# Substitutions in a minibinder against a Corynebacterium TraD/TraG protein

The target is a TraD/TraG TraM recognition site domain-containing protein from Corynebacterium, possibly just one domain of it.

Target sequence: MEQRVLGELYVQAFNNRGRMAYINLDVDSDEQRRVQRLNERTADVVVGCTGELLQQMNPARAKELSEKYVAAKESGDVDPNSGEWRDRVYKEMVKSLPGSMMATDPSNATGCEQYSGPELPQNIVPIYRKPILNRNDRQVLNNVDGLLTTSDLSELSAEAEKQSSVSAVVIPFIEKNDL

Starting minibinder, 77 residues: MSERDRRIEEEVIDIFLRAAERNYTYDELLEEVKKLEKKFPGVEFDENGYDILLGENIPRRVAEIVRIRLRRGLRRQ

All structures and binding effects here are inferred by computation, not measured.

The binder has three helices and a short strand, residues 50–54, whose backbone pairs with target Y22 and N24 on one side and target D44 and V45 on the other. Binder helix 2 meets target I23, L25 and S165–S167, while helix 3 offers arginines to target aspartates. Each step makes substitutions in the parent sequence, the best binder so far.

## Step 1: L53→F, R72→L

L53 rests against target Y22, N24 and A43, and R72 forms a salt bridge with target D28. The calculation strongly disfavors the pair. The variant cannot be placed reliably, so contacts offer no explanation.

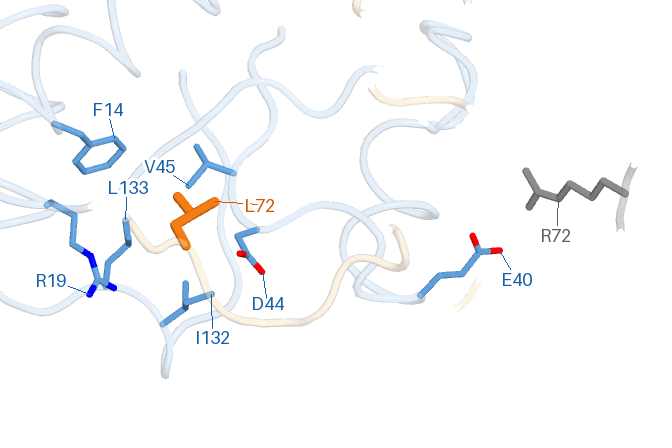
R72→L overlaid on the earlier pose near target E40 and D44, with the old side chain gray, the new orange and target residues blue. Only one of the repeated predictions is pictured each time, with dashes for its possible hydrogen bonds; the description keeps to bonds found in a majority of the models.

## Step 2: L29→F, D46→M, D51→F

L29 touches target I23 and L25, D46 hydrogen-bonds to target L25 and S29, and D51 pairs with target R37. Predicted binding is weaker. Both phenylalanines add contacts, but M46 only grazes target Q3 and the salt bridge disappears. The lost polar interactions may outweigh the added packing.

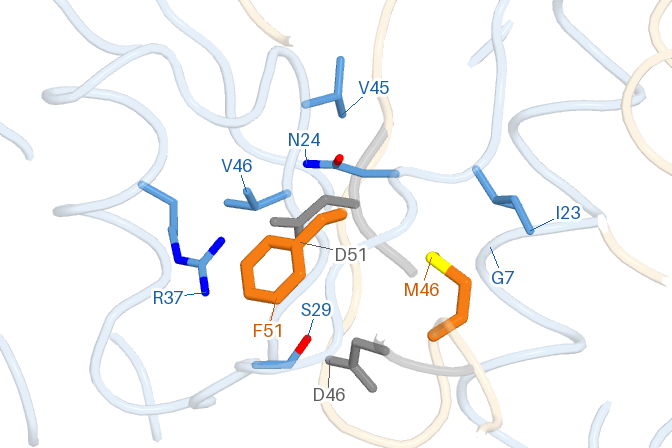
D51→F and D46→M with target N24, S29 and R37.

## Step 3: I58→F

I58, in the loop after the strand, leans on target Y22. The result is a predicted gain, and F58 joins the parent sequence. It meets the same tyrosine, perhaps benefiting from contact between aromatic rings. Elsewhere, binder E47 reaches target R4 and binder Y50 reaches target I23.

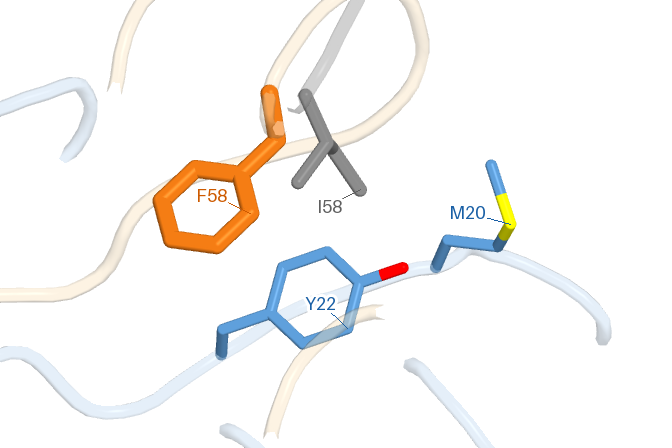
I58→F beside target M20 and Y22.

## Step 4: A20→L, N48→F, L53→T

A20 touches target Y22, N48 grazes target M1 and Q3, and L53 contacts target N24 and A43. A large predicted loss follows. L20 adds target M20, F48 finds target L25, and T53 hydrogen-bonds to target N24. However, binder F45 and D46 lose contact with target D26, suggesting a disturbed loop.

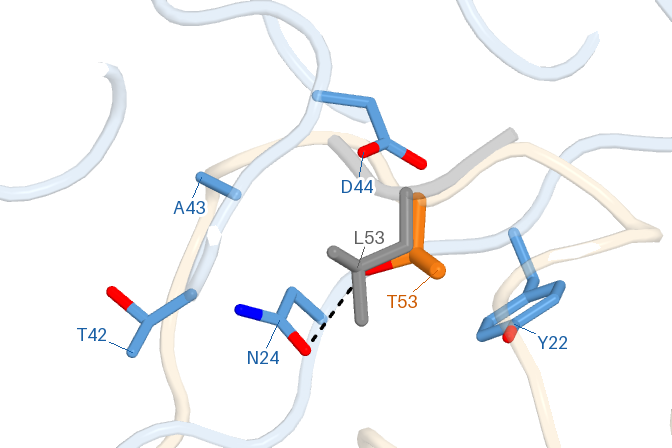
L53→T among target Y22, N24 and A43.

## Step 5: I65→N, R76→L, Q77→D

In helix 3, I65 touches target T42 and R76 pairs with target D28. The terminal Q77 hydrogen-bonds to the backbone of target V27. The set is predicted to destabilize the complex. N65 keeps its neighbor, but L76 and D77 disengage, plausibly because a more negative tail suits this acidic patch poorly.

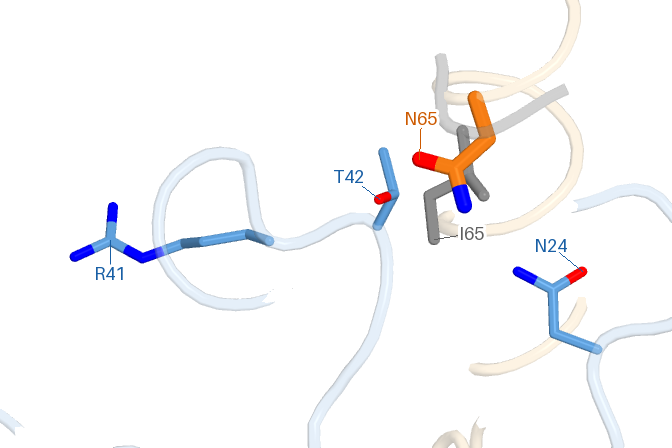
I65→N near target R41 and T42.

## Step 6: F45→Y, I65→V

Loop residue F45 lies against target D26 and V27, and I65 against target T42. Predicted binding is much weaker. V65 retains its contact, whereas Y45 only brushes the target and binder D46 loses its backbone bond to target D26. The added hydroxyl may unsettle the loop, though neither substitution is isolated.

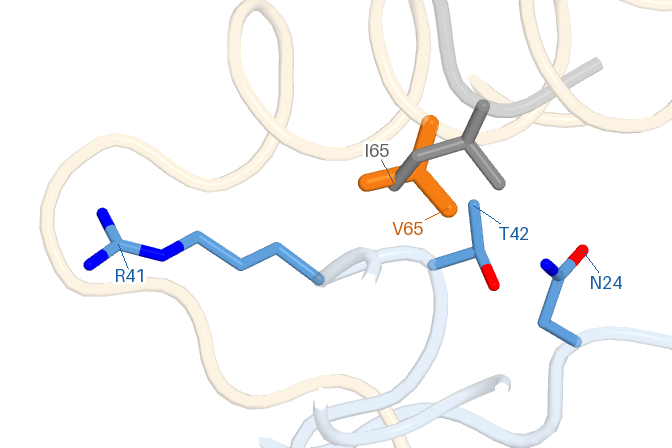
I65→V near target N24 and T42.

## Step 7: N23→H, N48→G, L53→M

N23 skims target N15 and A21, N48 skims target M1 and Q3, and L53 contacts target N24 and A43. The combination is disfavored by the calculation. H23 and G48 remain peripheral, M53 adds target T42, and binder F45 leaves target D26. These contacts give no clear cause.

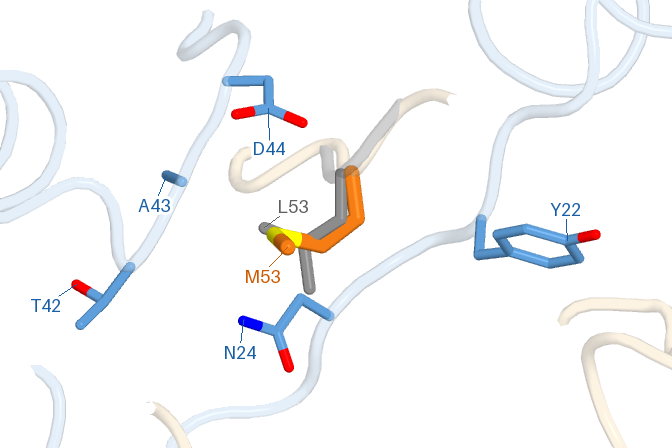
L53→M with target N24, T42 and A43.

## Step 8: F45→Y, D51→A

F45 sits against target D26 and V27, while D51 makes the salt bridge to target R37. The pair is predicted to be strongly deleterious, and no dependable binding geometry emerges. Alanine cannot supply a polar side-chain contact, but Y45 also accompanies the loss in step 6, so either could contribute.

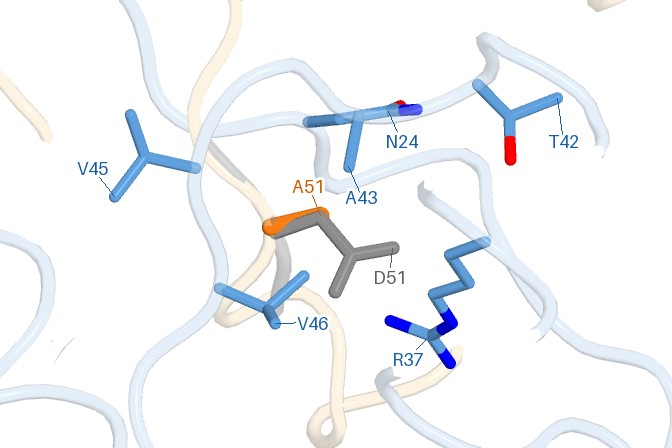
D51→A with target N24, R37 and A43.

## Step 9: A20→V, R76→Y

A20, in helix 1, meets target Y22, and R76 pairs with target D28. The predicted loss is large. V20 keeps its contact, Y76 has no lasting partner, and binder D27 loses a hydrogen bond to target S167. The missing charge pair or a helix less comfortable with valine could be responsible.

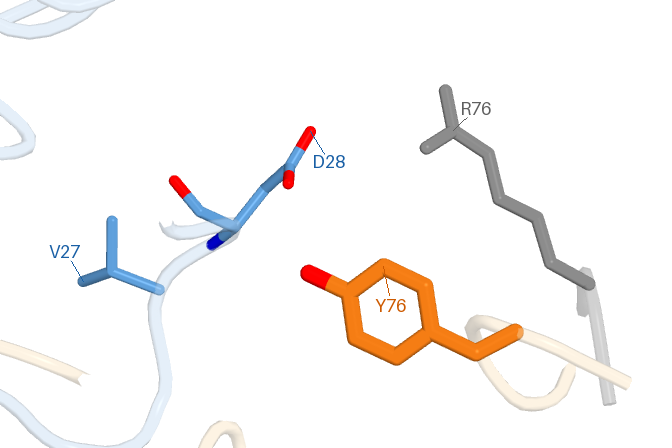
R76→Y near target V27 and D28, with the old binder overlaid on the new pose.

## Step 10: D46→E, E56→R, R76→E

D46 hydrogen-bonds to the backbone of target D26 and S29, E56 has no regular partner, and R76 pairs with target D28. Together the substitutions are predicted to destabilize the complex greatly. E46 merely touches target S29, while R56 and E76 are unengaged. Lost hydrogen bonds and the charge reversal near target D28 are likely costs.

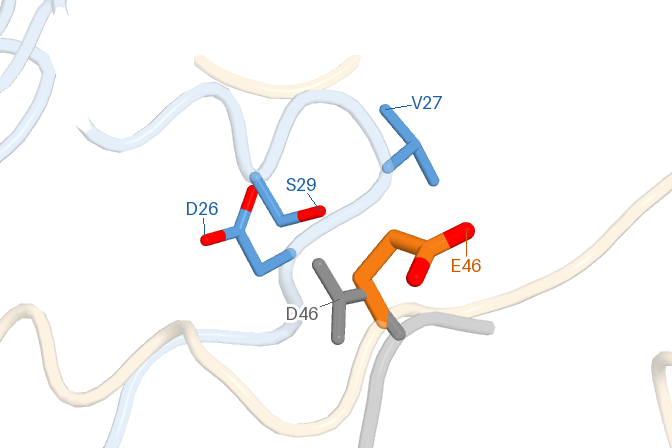
D46→E beside target D26, V27 and S29.

## Step 11: F16→L, L53→S, I65→V

F16 covers target N24 and L25, L53 contacts target N24 and A43, and I65 touches target T42. This set is heavily disfavored by the calculation. L16 keeps only target L25, V65 holds its contact, and S53 hydrogen-bonds to target N24 but leaves target A43. All three side chains shrink, probably thinning the packing.

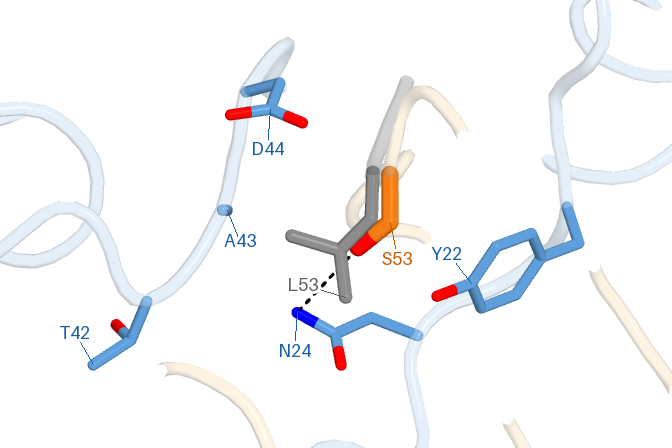
L53→S among target Y22, N24 and A43.

## Step 12: F16→L, E44→D

F16 rests on target N24 and L25, and loop residue E44 grazes target V27. Predicted binding is far weaker. L16 keeps both neighbors and binder D44 makes no stable contact, while binder D27, F45 and Y50 each lose an interaction. The aromatic ring may help seat the wider interface.

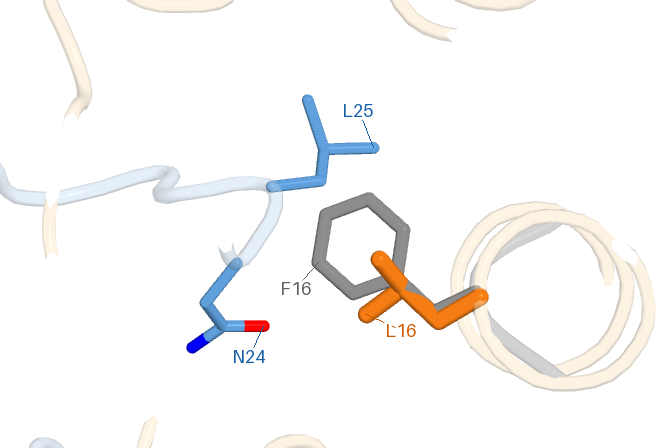
F16→L against target N24 and L25.

## Step 13: N48→D, L53→I

N48 lightly contacts target M1 and Q3, and L53 lies on target N24 and A43. The pair is predicted to be beneficial, and both enter the parent sequence. D48 forms a salt bridge with target R4, and I53 adds packing against target Y22. Charge pairing and isoleucine's preference for strands could each help.

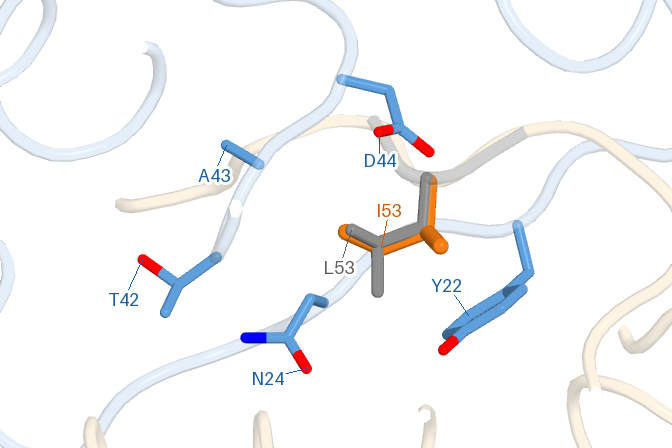
L53→I among target Y22, N24 and A43.

## Step 14: D48→A, D51→H, I52→L

D48 and D51 pair with target R4 and R37, respectively, while I52 nestles against target Y10, V11 and V45. The outcome is a large predicted loss, with no trustworthy placement of the binder. Removing both acids while reshaping a packed side chain may be too disruptive.

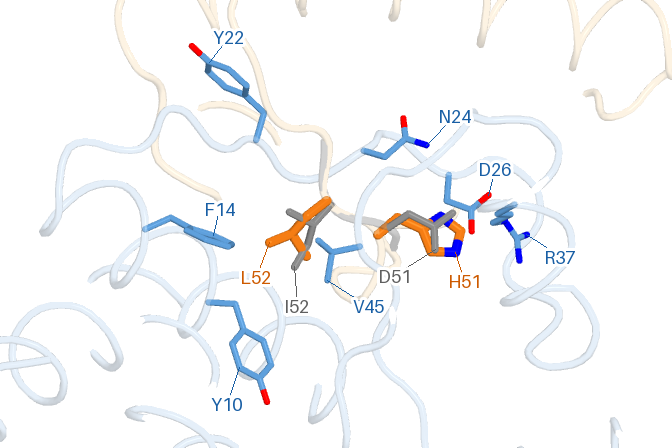
I52→L and D51→H with target Y10, R37 and V45.

## Step 15: L54→V

L54 ends the strand against target F14, R19 and D44. The substitution is predicted to be neutral and is not carried forward. V54 preserves those contacts and adds target L133, suggesting that either aliphatic side chain fits.

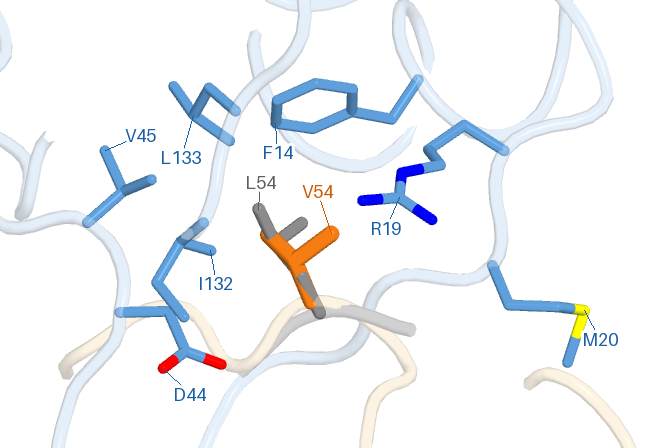
L54→V with target F14, R19, D44 and L133.

## Step 16: Y50→V, D51→N, L54→V

Y50 touches target Q3, G7 and I23. D51 pairs with target R37 but lies near the like-charged target D26, and L54 meets target F14, R19 and D44. The calculation favors the trio, which joins the parent sequence. V50 keeps only target I23, N51 hydrogen-bonds to target D26 and R37, and V54 again reaches target L133. Since V54 alone is neutral, relief of repulsion at 51 or a strand-favoring valine at 50 is the likelier cause.

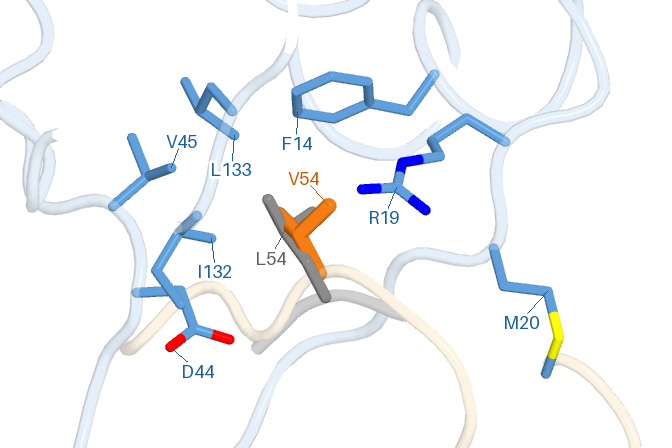
L54→V beside target F14, R19 and L133.

## Step 17: D27→R, L30→F

In helix 2, D27 hydrogen-bonds to target S165, V166 and S167, while L30 skims target L25. Predicted binding is much weaker. F30 remains marginal, and R27 keeps only its backbone bond to target S167. Arginine probably cannot replace a short carboxylate capping the start of a target helix.

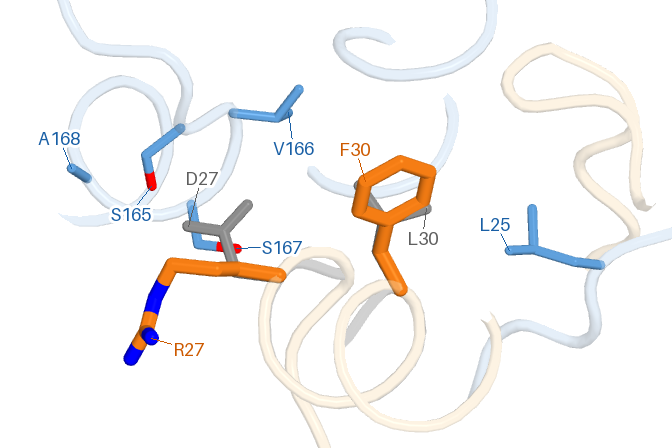
D27→R and L30→F with target L25 and S165–S167.

## Step 18: V62→Y, R69→N

V62 brushes target Y22, and R69 forms salt bridges with target D26 and E40 while lying near target R37. Predicted binding is essentially unchanged, so the parent sequence stands. Y62 hydrogen-bonds to the backbone of target I23, and N69 to that of target L25 and V27, perhaps offsetting the lost salt bridges.

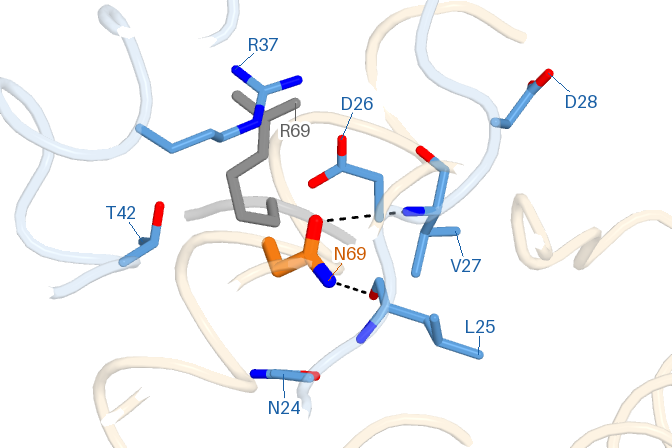
R69→N near target L25, D26 and V27.

## The final design and what the predictions favor

The best design comes from step 16 and carries N48→D, Y50→V, D51→N, L53→I, L54→V and I58→F. Its predicted binding is far stronger than the starting design's, and its interface is modelled with confidence.

Final sequence: MSERDRRIEEEVIDIFLRAAERNYTYDELLEEVKKLEKKFPGVEFDEDGVNIIVGENFPRRVAEIVRIRLRRGLRRQ

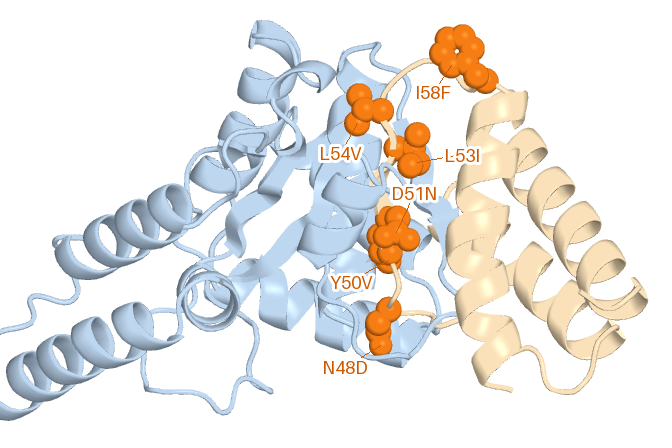
The final complex, with the target pale blue, the binder pale orange and side chains that differ from the start as orange spheres.

The predictions favor a binder strand paired between target Y22–N24 and D44–V45, with branched hydrophobic side chains at binder positions 50 and 52–54. Position 51 appears to suit a neutral amide that can bond to both target D26 and R37. Phenylalanine at 58 is the only gain isolated by a single substitution, although its contact with target Y22 does not persist in the final model.

Around the strand, the favored binder has acids at 47 and 48 facing target R4, aspartate at 27 for target S165–S167, and arginine at 76 for target D28. It also retains its own F16, F45 and D46.

The predictions argue against small polar residues, methionine or phenylalanine at binder position 53, leucine at 16, tyrosine at 45, longer side chains at 46, and removing or reversing the charges at 27 and 76. These cautions all come from combined substitutions, so each position's share remains uncertain.